# Shaping a minibinder against a ribonuclease P protein

A tyrosine stands on the open face of a β-sheet, with a lysine on the next strand and a patch of leucine and valine side chains beside it. This site belongs to the target, the protein component of ribonuclease P from Clostridia, and the starting design is a helical minibinder of 63 residues. Nothing here is measured: the structures are predicted, and every effect on binding is a computational judgment drawn from how a model rates the interface.

Target sequence: MKATAISENHLYKKAYAKGQKAFGRHIVVYVLTDYHAARLARANPLKKKINRIGLAVSKKMGGAVVRSRIKRIIRAAYRKLETENEIKKGFLVVIAAKQSAAAVKSGDIYDDLLYAFGKLKMICPGEQK

Starting binder: GNDDDEDDKISEEEMIAMVAFFVTLAKDGMSEDELSFLIAEIAGSVSQAKKIKKGVKEALAAQ

Predicted starting complex, target first:
């Protein structure tokens, strides 16, 4: 199996091309199509697609209090992004903090998210600045 | 479970994509504990989460 994983490098390259990431100054956003949600939507078209959001804050950034604060400002920024924009649904989304996130405010994270989601084409047209 | 049913076979390309997704996160510095937590939160079931974790562990060990 380990040799098979190496010999399947072209499959991993295609998978990486389907999953995308974008860099902000203080966070990285990773997205992947949620194929499980797509199957459920085909089986029952009345079900609405959602995004599955994960937040990642490394232990390197500090203790539990520091990491909890970073998660809190990311969640606040993401709520604002959803409120002010129409975000595409049906994706797995991970927002990972860079080390510099410990020193910034929710508004700085919002600017990063807006930029990253725009680069990933995750913002629906029609409500741009 | 069943290798040929919707848990495993239908998900093969999707499983590879999800494994690659989390391997990218690991290579970008995410810890095993954080990966485990995210996989559990994002996977659609405990069975899928276990398969993804196994695949990520195997892919990282092959490096």
């Amino acid at each position: 199996m380990k040799a098979t994983a190496i010999s399947e490098n072209h499959l991993y390259k295609k998978a990486y091309a389907k999953g995308q990431k974008a860099f902000g100054r203080h966070i990285v956003v990773y997205v992947l199509t949620d194929y499980h949600a797509a199957r459920l939507a085909r089986a029952n078209p009345l079900k609405k697609k959602i995004n599955r959001i994960g937040l990642a804050v490394s232990k390197k950034m500090g203790g539990a209090v520091v990491r909890s604060r970073i998660k809190r400002i990311i969640r606040a920024a993401y709520r604002k992004l959803e409120t002010e924009n129409e975000i595409k649904k049906g994706f797995l989304v991970v927002i990972a903090a860079k080390q510099s996130a410990a020193a910034v405010k929710s508004g700085d994270i919002y600017d990063d998210l807006l930029y990253a989601f725009g680069k990933l084409k995750m913002i629906c047209p029609g409500e741009q600045k | 479970g069943n290798d040929d049913d919707e848990d495993d076979k239908i998900s093969e390309e999707e499983m590879i994509a999800m494994v690659a997704f989390f391997v990218t996160l690991a290579k970008d510095g995410m810890s095993e504990d954080e990966l485990s937590f995210l996989i559990a939160e994002i996977a659609g079931s405990v069975s899928q989460a276990k398969k993804i974790k196994k695949g990520v562990k195997e892919a990282l060990a092959a490096q």

The binder presents its second and third helices to the sheet. From helix 2, F21 and L25 lie against the tyrosine, target Y30, and its nonpolar neighbors, while D28 reaches target K21. From helix 3, L38 and I42 cover adjoining strands and E34 meets a target loop. Each variant is built from the best design so far, the incumbent, and compared with it. Substitutions always refer to the binder.

## The sheet and its borders

The first variant is E14V/T24V/E34L. In the starting binder, E14 rests against target Y35, T24 against target Y30, and E34 hydrogen-bonds to the backbone of target S58. The combination is predicted to be severely damaging, and the starting design stays. The model cannot place this variant with confidence, so there are no new contacts to read. Stripping polar groups from three interface positions may be too much at once, but the blame cannot be divided.

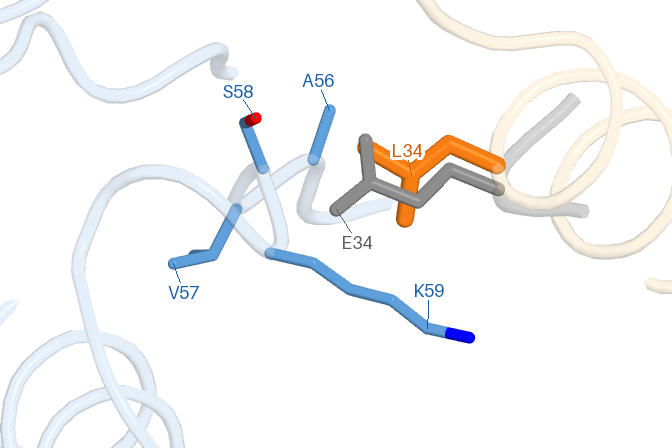
Binder E34L near target A56, V57, S58 and K59, with the old side chain in gray, the new one in orange and target residues in blue. These views use one predicted model apiece and draw its polar contacts as dashes; the text counts only contacts that most of the models share.

I42L alters a helix 3 residue that contacts target L92. The substitution is predicted to be advantageous, and it becomes the incumbent. The leucine lies against target R52 and I53 instead. Leucine has the same volume as isoleucine but branches farther from the backbone, which probably suits the helix and gives better access to this strand.

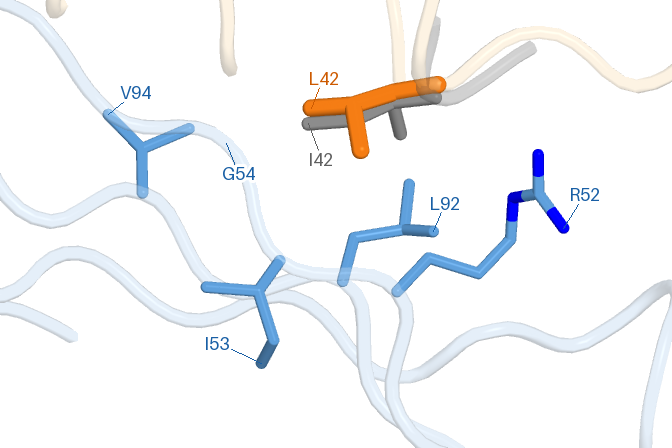
Binder I42L among target R52, I53, G54, L92 and V94.

Next comes E6F/F21L/L42F/A62V. Binder F21 sits among target Y30, V31, L32 and V94, and L42 against target R52 and I53; E6 only grazes target R39, and A62 has no lasting contact. This set is predicted to be strongly damaging and is discarded. Binder F42 makes a backbone hydrogen bond to target R52 and extends to G54 and V94, while F6 and V62 engage no more than their predecessors. Binder L21, however, only brushes the patch that the ring covered. That loss is the likeliest cause, although it is not isolated.

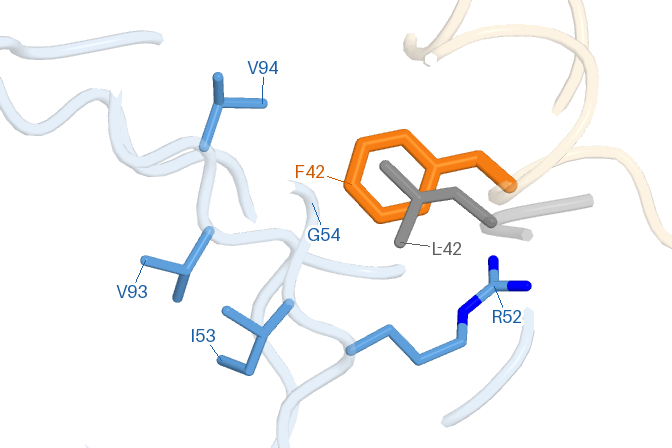
Binder L42F beside target R52, I53, G54, V93 and V94.

## The polar contacts at target K21, Y30 and S58

In E6Q/D28A/E34Q, three binder carboxylates are replaced. D28 forms a salt bridge with target K21 and a hydrogen bond with target Y30, E34 bonds to the backbone of target V57 and S58, and E6 skims target R39. The result is predicted to be badly damaging, leaving the incumbent in place. Binder A28 scarcely reaches target Y30, Q34 scarcely reaches target A56, and Q6 makes no steady contact. The salt bridge from binder D33 to target K59 also disappears. Polar anchoring seems to fail at several points together.

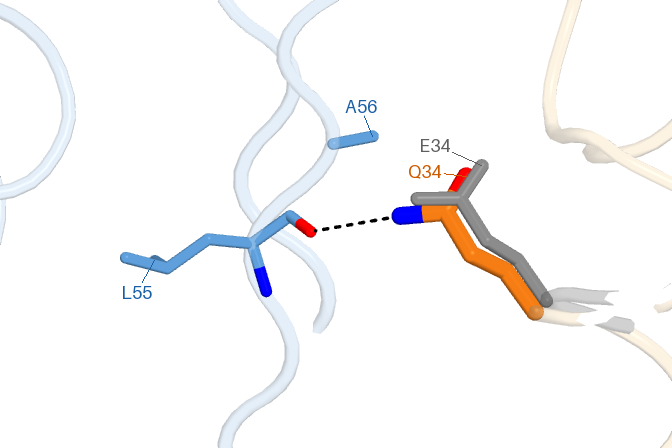
Binder E34Q near target L55 and A56, with the old binder laid onto the new pose.

A20W/D28N/E34G changes the same bonded pair, D28 and E34, together with binder A20, which has no steady partner in the incumbent. It too is predicted to be severely damaging and is dropped, with no reliable pose emerging. Tryptophan may crowd the interface, glycine may loosen helix 3, and asparagine removes a charge; any of these could contribute.

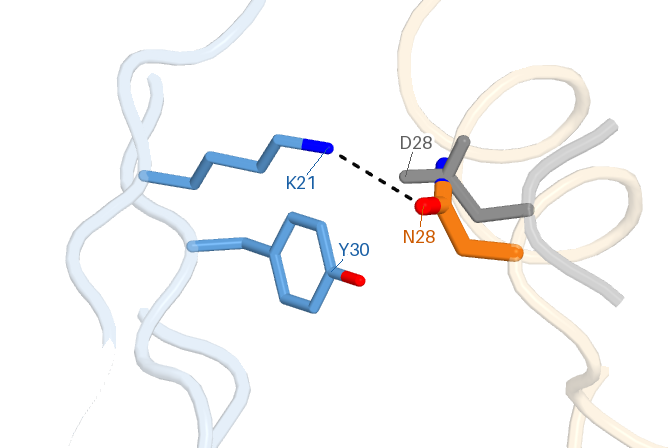
Binder D28N beside target K21 and Y30.

D28V addresses only the aspartate that links target K21 and Y30. On its own, this substitution is predicted to be strongly damaging, and it is not kept. Valine still touches target Y30 but can form neither polar bond. The pose shifts: binder L42 gains target L92, while binder M18 loses it, L38 loses target V94, and E34 loses its bond to target V57. The aspartate apparently helps to position the whole binder.

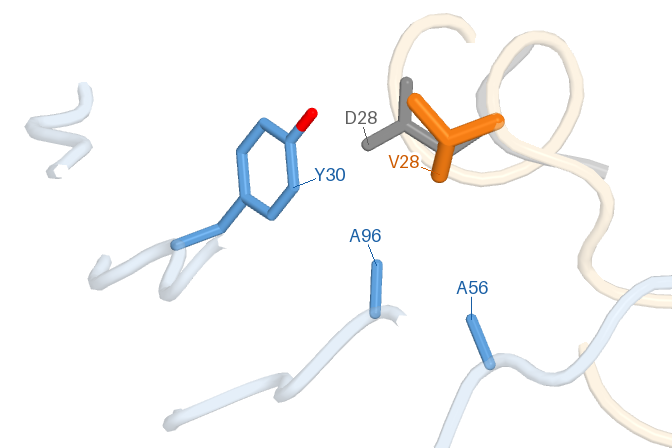
Binder D28V with target Y30, A56 and A96, the old binder laid onto the new pose.

With D28N alone, the side chain facing target K21 and Y30 keeps its shape and loses its charge. The prediction is again strongly damaging, so aspartate stays. Asparagine hydrogen-bonds to target K21 and rests on Y30, but the salt bridge and the bond to the tyrosine are gone, as is the bond from binder E34 to target V57. Since even this close mimic falls short, the carboxylate itself seems to be what matters.

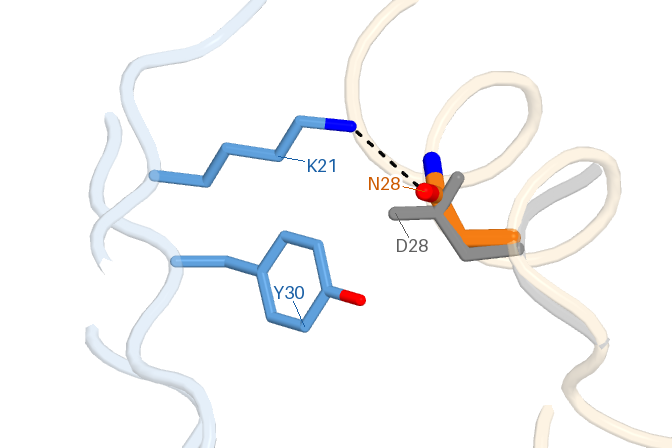
Binder D28N alone, facing target K21 and Y30.

## The nonpolar face and helix 3

L25M changes a helix 2 residue lying against target Y30 and V94. It is predicted to be advantageous and is carried forward. Methionine keeps both partners, while binder F21 gains contact with target L92 and binder T24 with target Y30. A flexible, unbranched side chain plausibly lets the helix settle more closely on the sheet.

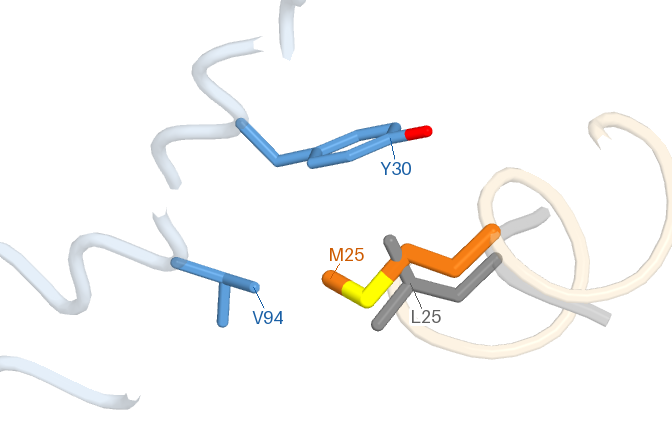
Binder L25M against target Y30 and V94.

The variant D7E/E34Y/E41Y involves binder E34, which bonds to the backbone of target S58; E41, which grazes target R52; and D7, which has no regular partner. Together the substitutions are predicted to be heavily damaging, and none is retained. Binder Y41 lies over target G54, but Y34 makes only glancing contact with target A56 and V57, as does E7 with target H36. The ring at position 34 may give up a hydrogen bond without supplying useful packing.

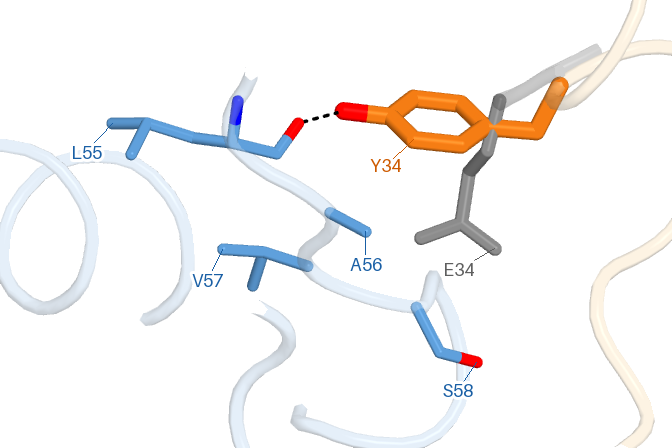
Binder E34Y near target L55, A56, V57 and S58.

E34I/A40S/L42F lies entirely in helix 3. Beforehand, E34 holds the backbone of target S58, A40 has no steady contact, and L42 touches target R52 and bonds to it through the backbone. This variant is predicted to be advantageous and takes over as incumbent. Binder I34 rests on target A56, S40 remains uninvolved, and F42 keeps the backbone bond while spreading across target R52, I53, L92 and V94.

Broader nonpolar coverage is a reasonable explanation, though no single substitution can claim it. The glutamate at position 34 is evidently replaceable in this setting. L42F also appeared in an earlier damaging set, a reminder that a group's result need not apply to each member.

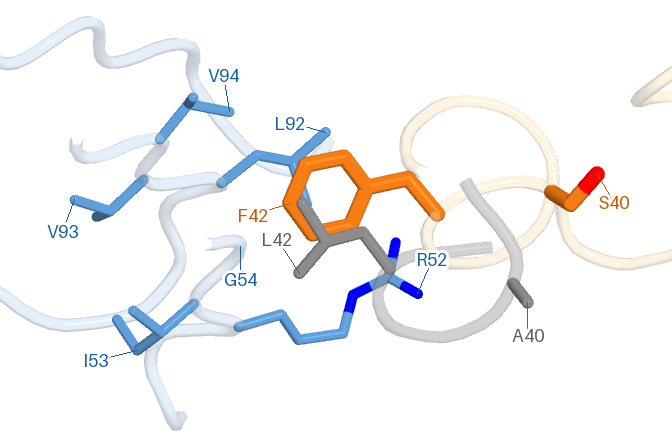
Binder L42F and A40S, with target R52, I53, G54, L92, V93 and V94.

## The flanking helices and the sheet's edge

I16M concerns a helix 2 residue in light contact with target L11, Y12 and A15. The change is predicted to be tolerated, with no clear gain, so the incumbent stands. The pose shifts and the methionine finds no steady partner. The isoleucine's slight contacts appear to contribute little.

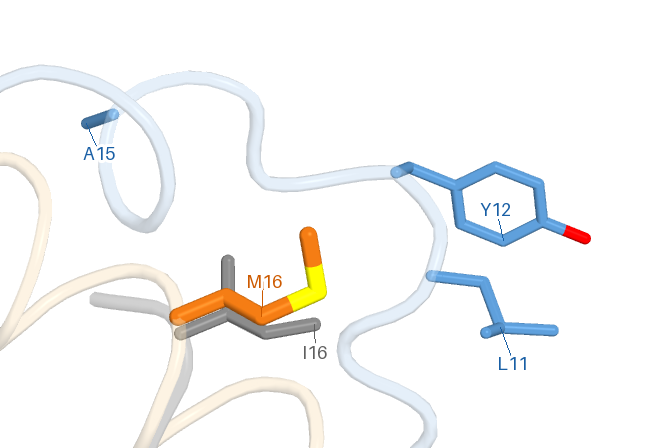
Binder I16M near target L11, Y12 and A15.

F42D replaces the ring that spans target R52, I53, L92 and V94. It is predicted to be severely damaging, and phenylalanine is retained. No trustworthy pose is obtained. Although the nearby arginine might seem to invite an acid, the surface is mostly nonpolar, and aspartate would probably leave it uncovered while burying a charge.

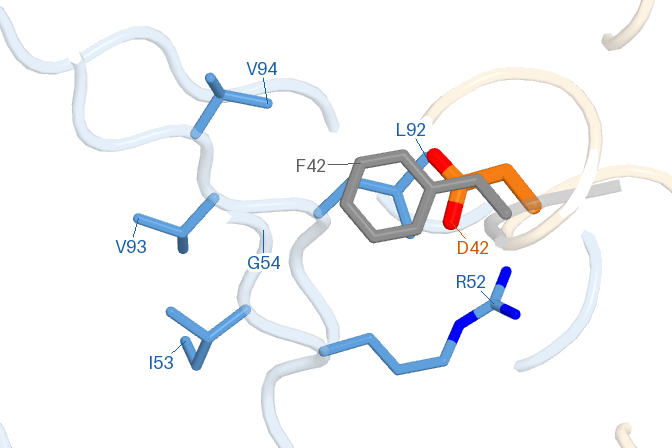
Binder F42D with target R52, I53, G54, L92, V93 and V94, the variant laid onto the earlier design's pose.

In I16M/M18I/G44E/A59V, binder I16 starts with its light contacts to target L11, Y12 and A15, and M18 with a contact to target L92. Binder G44, in a loop, and A59, in helix 4, have no steady partners. The set is predicted to be advantageous and becomes the incumbent.

Binder M16 now nestles among target I6, N9, L11 and Y12, and V59 joins it against target I6, S7 and Y12. Binder I18 meets target L32 and Y35, while E44 hydrogen-bonds to target H36 and forms a salt bridge with R39. Binder E12 and E13 also reach target L11, with E12 bonding to target N9. These gains apparently outweigh the loss of salt bridges from binder E14 to target R39 and binder D33 to target K59, and of the contact between binder A17 and target L32. Because I16M alone brought no gain, its new contacts probably depend on the accompanying substitutions.

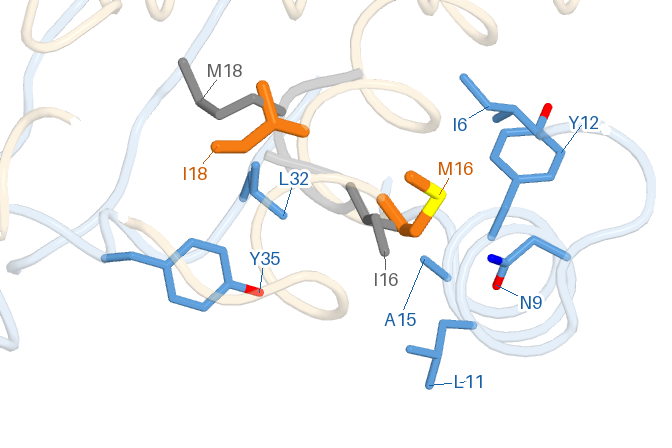
Binder I16M and M18I, with target I6, N9, L11, Y12, A15, L32 and Y35.

## The center and the rim

F21Y/L38V/E44N changes binder F21, seated among target Y30, V31, L32, L92 and V94; L38, over target G54 and V94; and E44, bonded to target H36 and R39. The variant is predicted to be severely damaging and is set aside. The model finds no convincing placement. A hydroxyl in a nonpolar patch, a shorter side chain over the sheet and a lost charge are all plausible, inseparable causes.

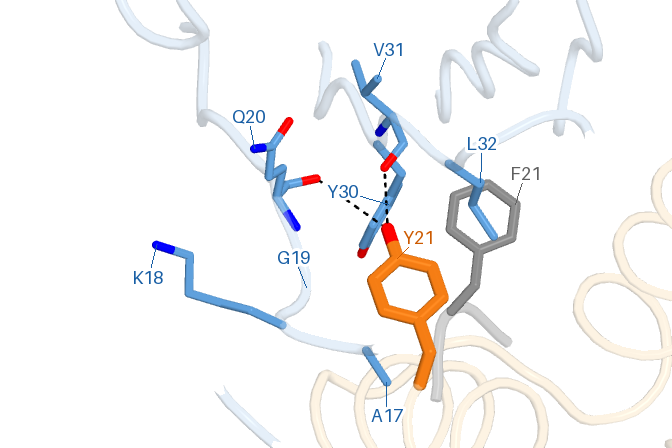
Binder F21Y with target A17, K18, G19, Q20, Y30, V31 and L32.

For D7M/I34V/G55Q/E58A, the original binder contacts are modest: I34 rests on target A56 and E58 on target I6, while D7 brushes target R39 and G55 brushes target I6. The combination is predicted to be tolerated without displacing the incumbent. Binder V34 still meets target A56, and the other new residues have no steady partners. Binder E12 and E13 lose their hold around target N9 and L11, but E13 forms a salt bridge with target K18, binder A17 touches that lysine, and F42 gains target G54. These exchanges may roughly cancel.

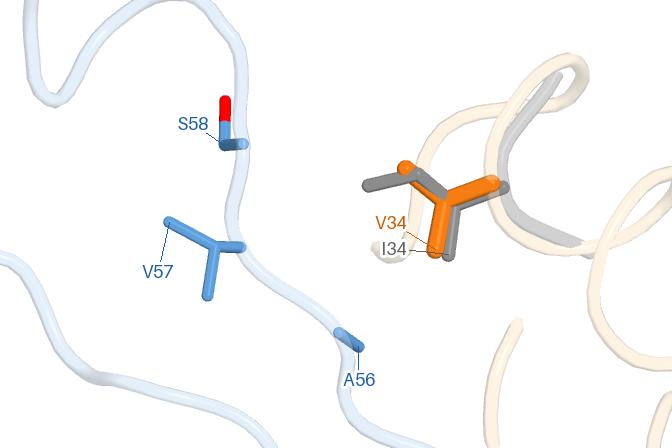
Binder I34V beside target A56, V57 and S58.

E58K reverses the charge of the helix 4 residue that touches target I6. It is predicted to be tolerated, leaving the incumbent unchanged. The lysine makes no lasting contact, binder E12 and E13 again release target N9 and L11, and binder A17 gains target K18. This part of the rim appears to accept several arrangements.

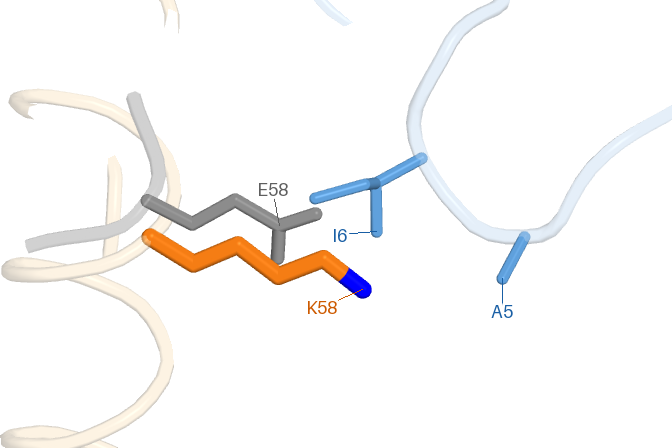
Binder E58K near target A5 and I6.

## The interface as a whole

The best design is the one produced by I16M/M18I/G44E/A59V. Relative to the start it carries I16M/M18I/L25M/E34I/A40S/I42F/G44E/A59V. It is predicted to be far better than the starting binder, and its interface is modelled with confidence.

Final binder: GNDDDEDDKISEEEMMAIVAFFVTMAKDGMSEDILSFLISEFAESVSQAKKIKKGVKEVLAAQ

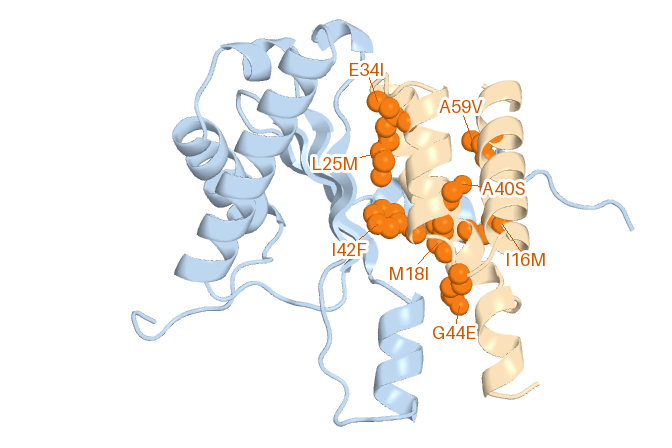
The final complex, with the target in pale blue, the binder in pale orange and side chains that differ from the start as orange spheres.

The predictions favor a nonpolar center held in place by an acidic anchor. The clearest preference is for aspartate at binder position 28, paired with target K21 and Y30; neither valine nor asparagine replaces it. Over target Y30, L32, L92 and V94, they favor methionine at binder position 25 and a large nonpolar side chain at 42, where the best design has phenylalanine. Binder F21 and L38 complete this surface and are best left alone, although they were changed only in groups.

Around that center, again on evidence from combined substitutions, the predictions favor isoleucine or valine at binder position 34 against target A56, nonpolar residues at 16 and 59 against target I6 and Y12, isoleucine at 18 against target L32 and Y35, and glutamate at 44 toward target H36 and R39. Binder position 58 is permissive. The changes to avoid are neutralizing position 28, placing an acid at 42 and, less certainly, shrinking or adding polarity to the side chains that cover the sheet.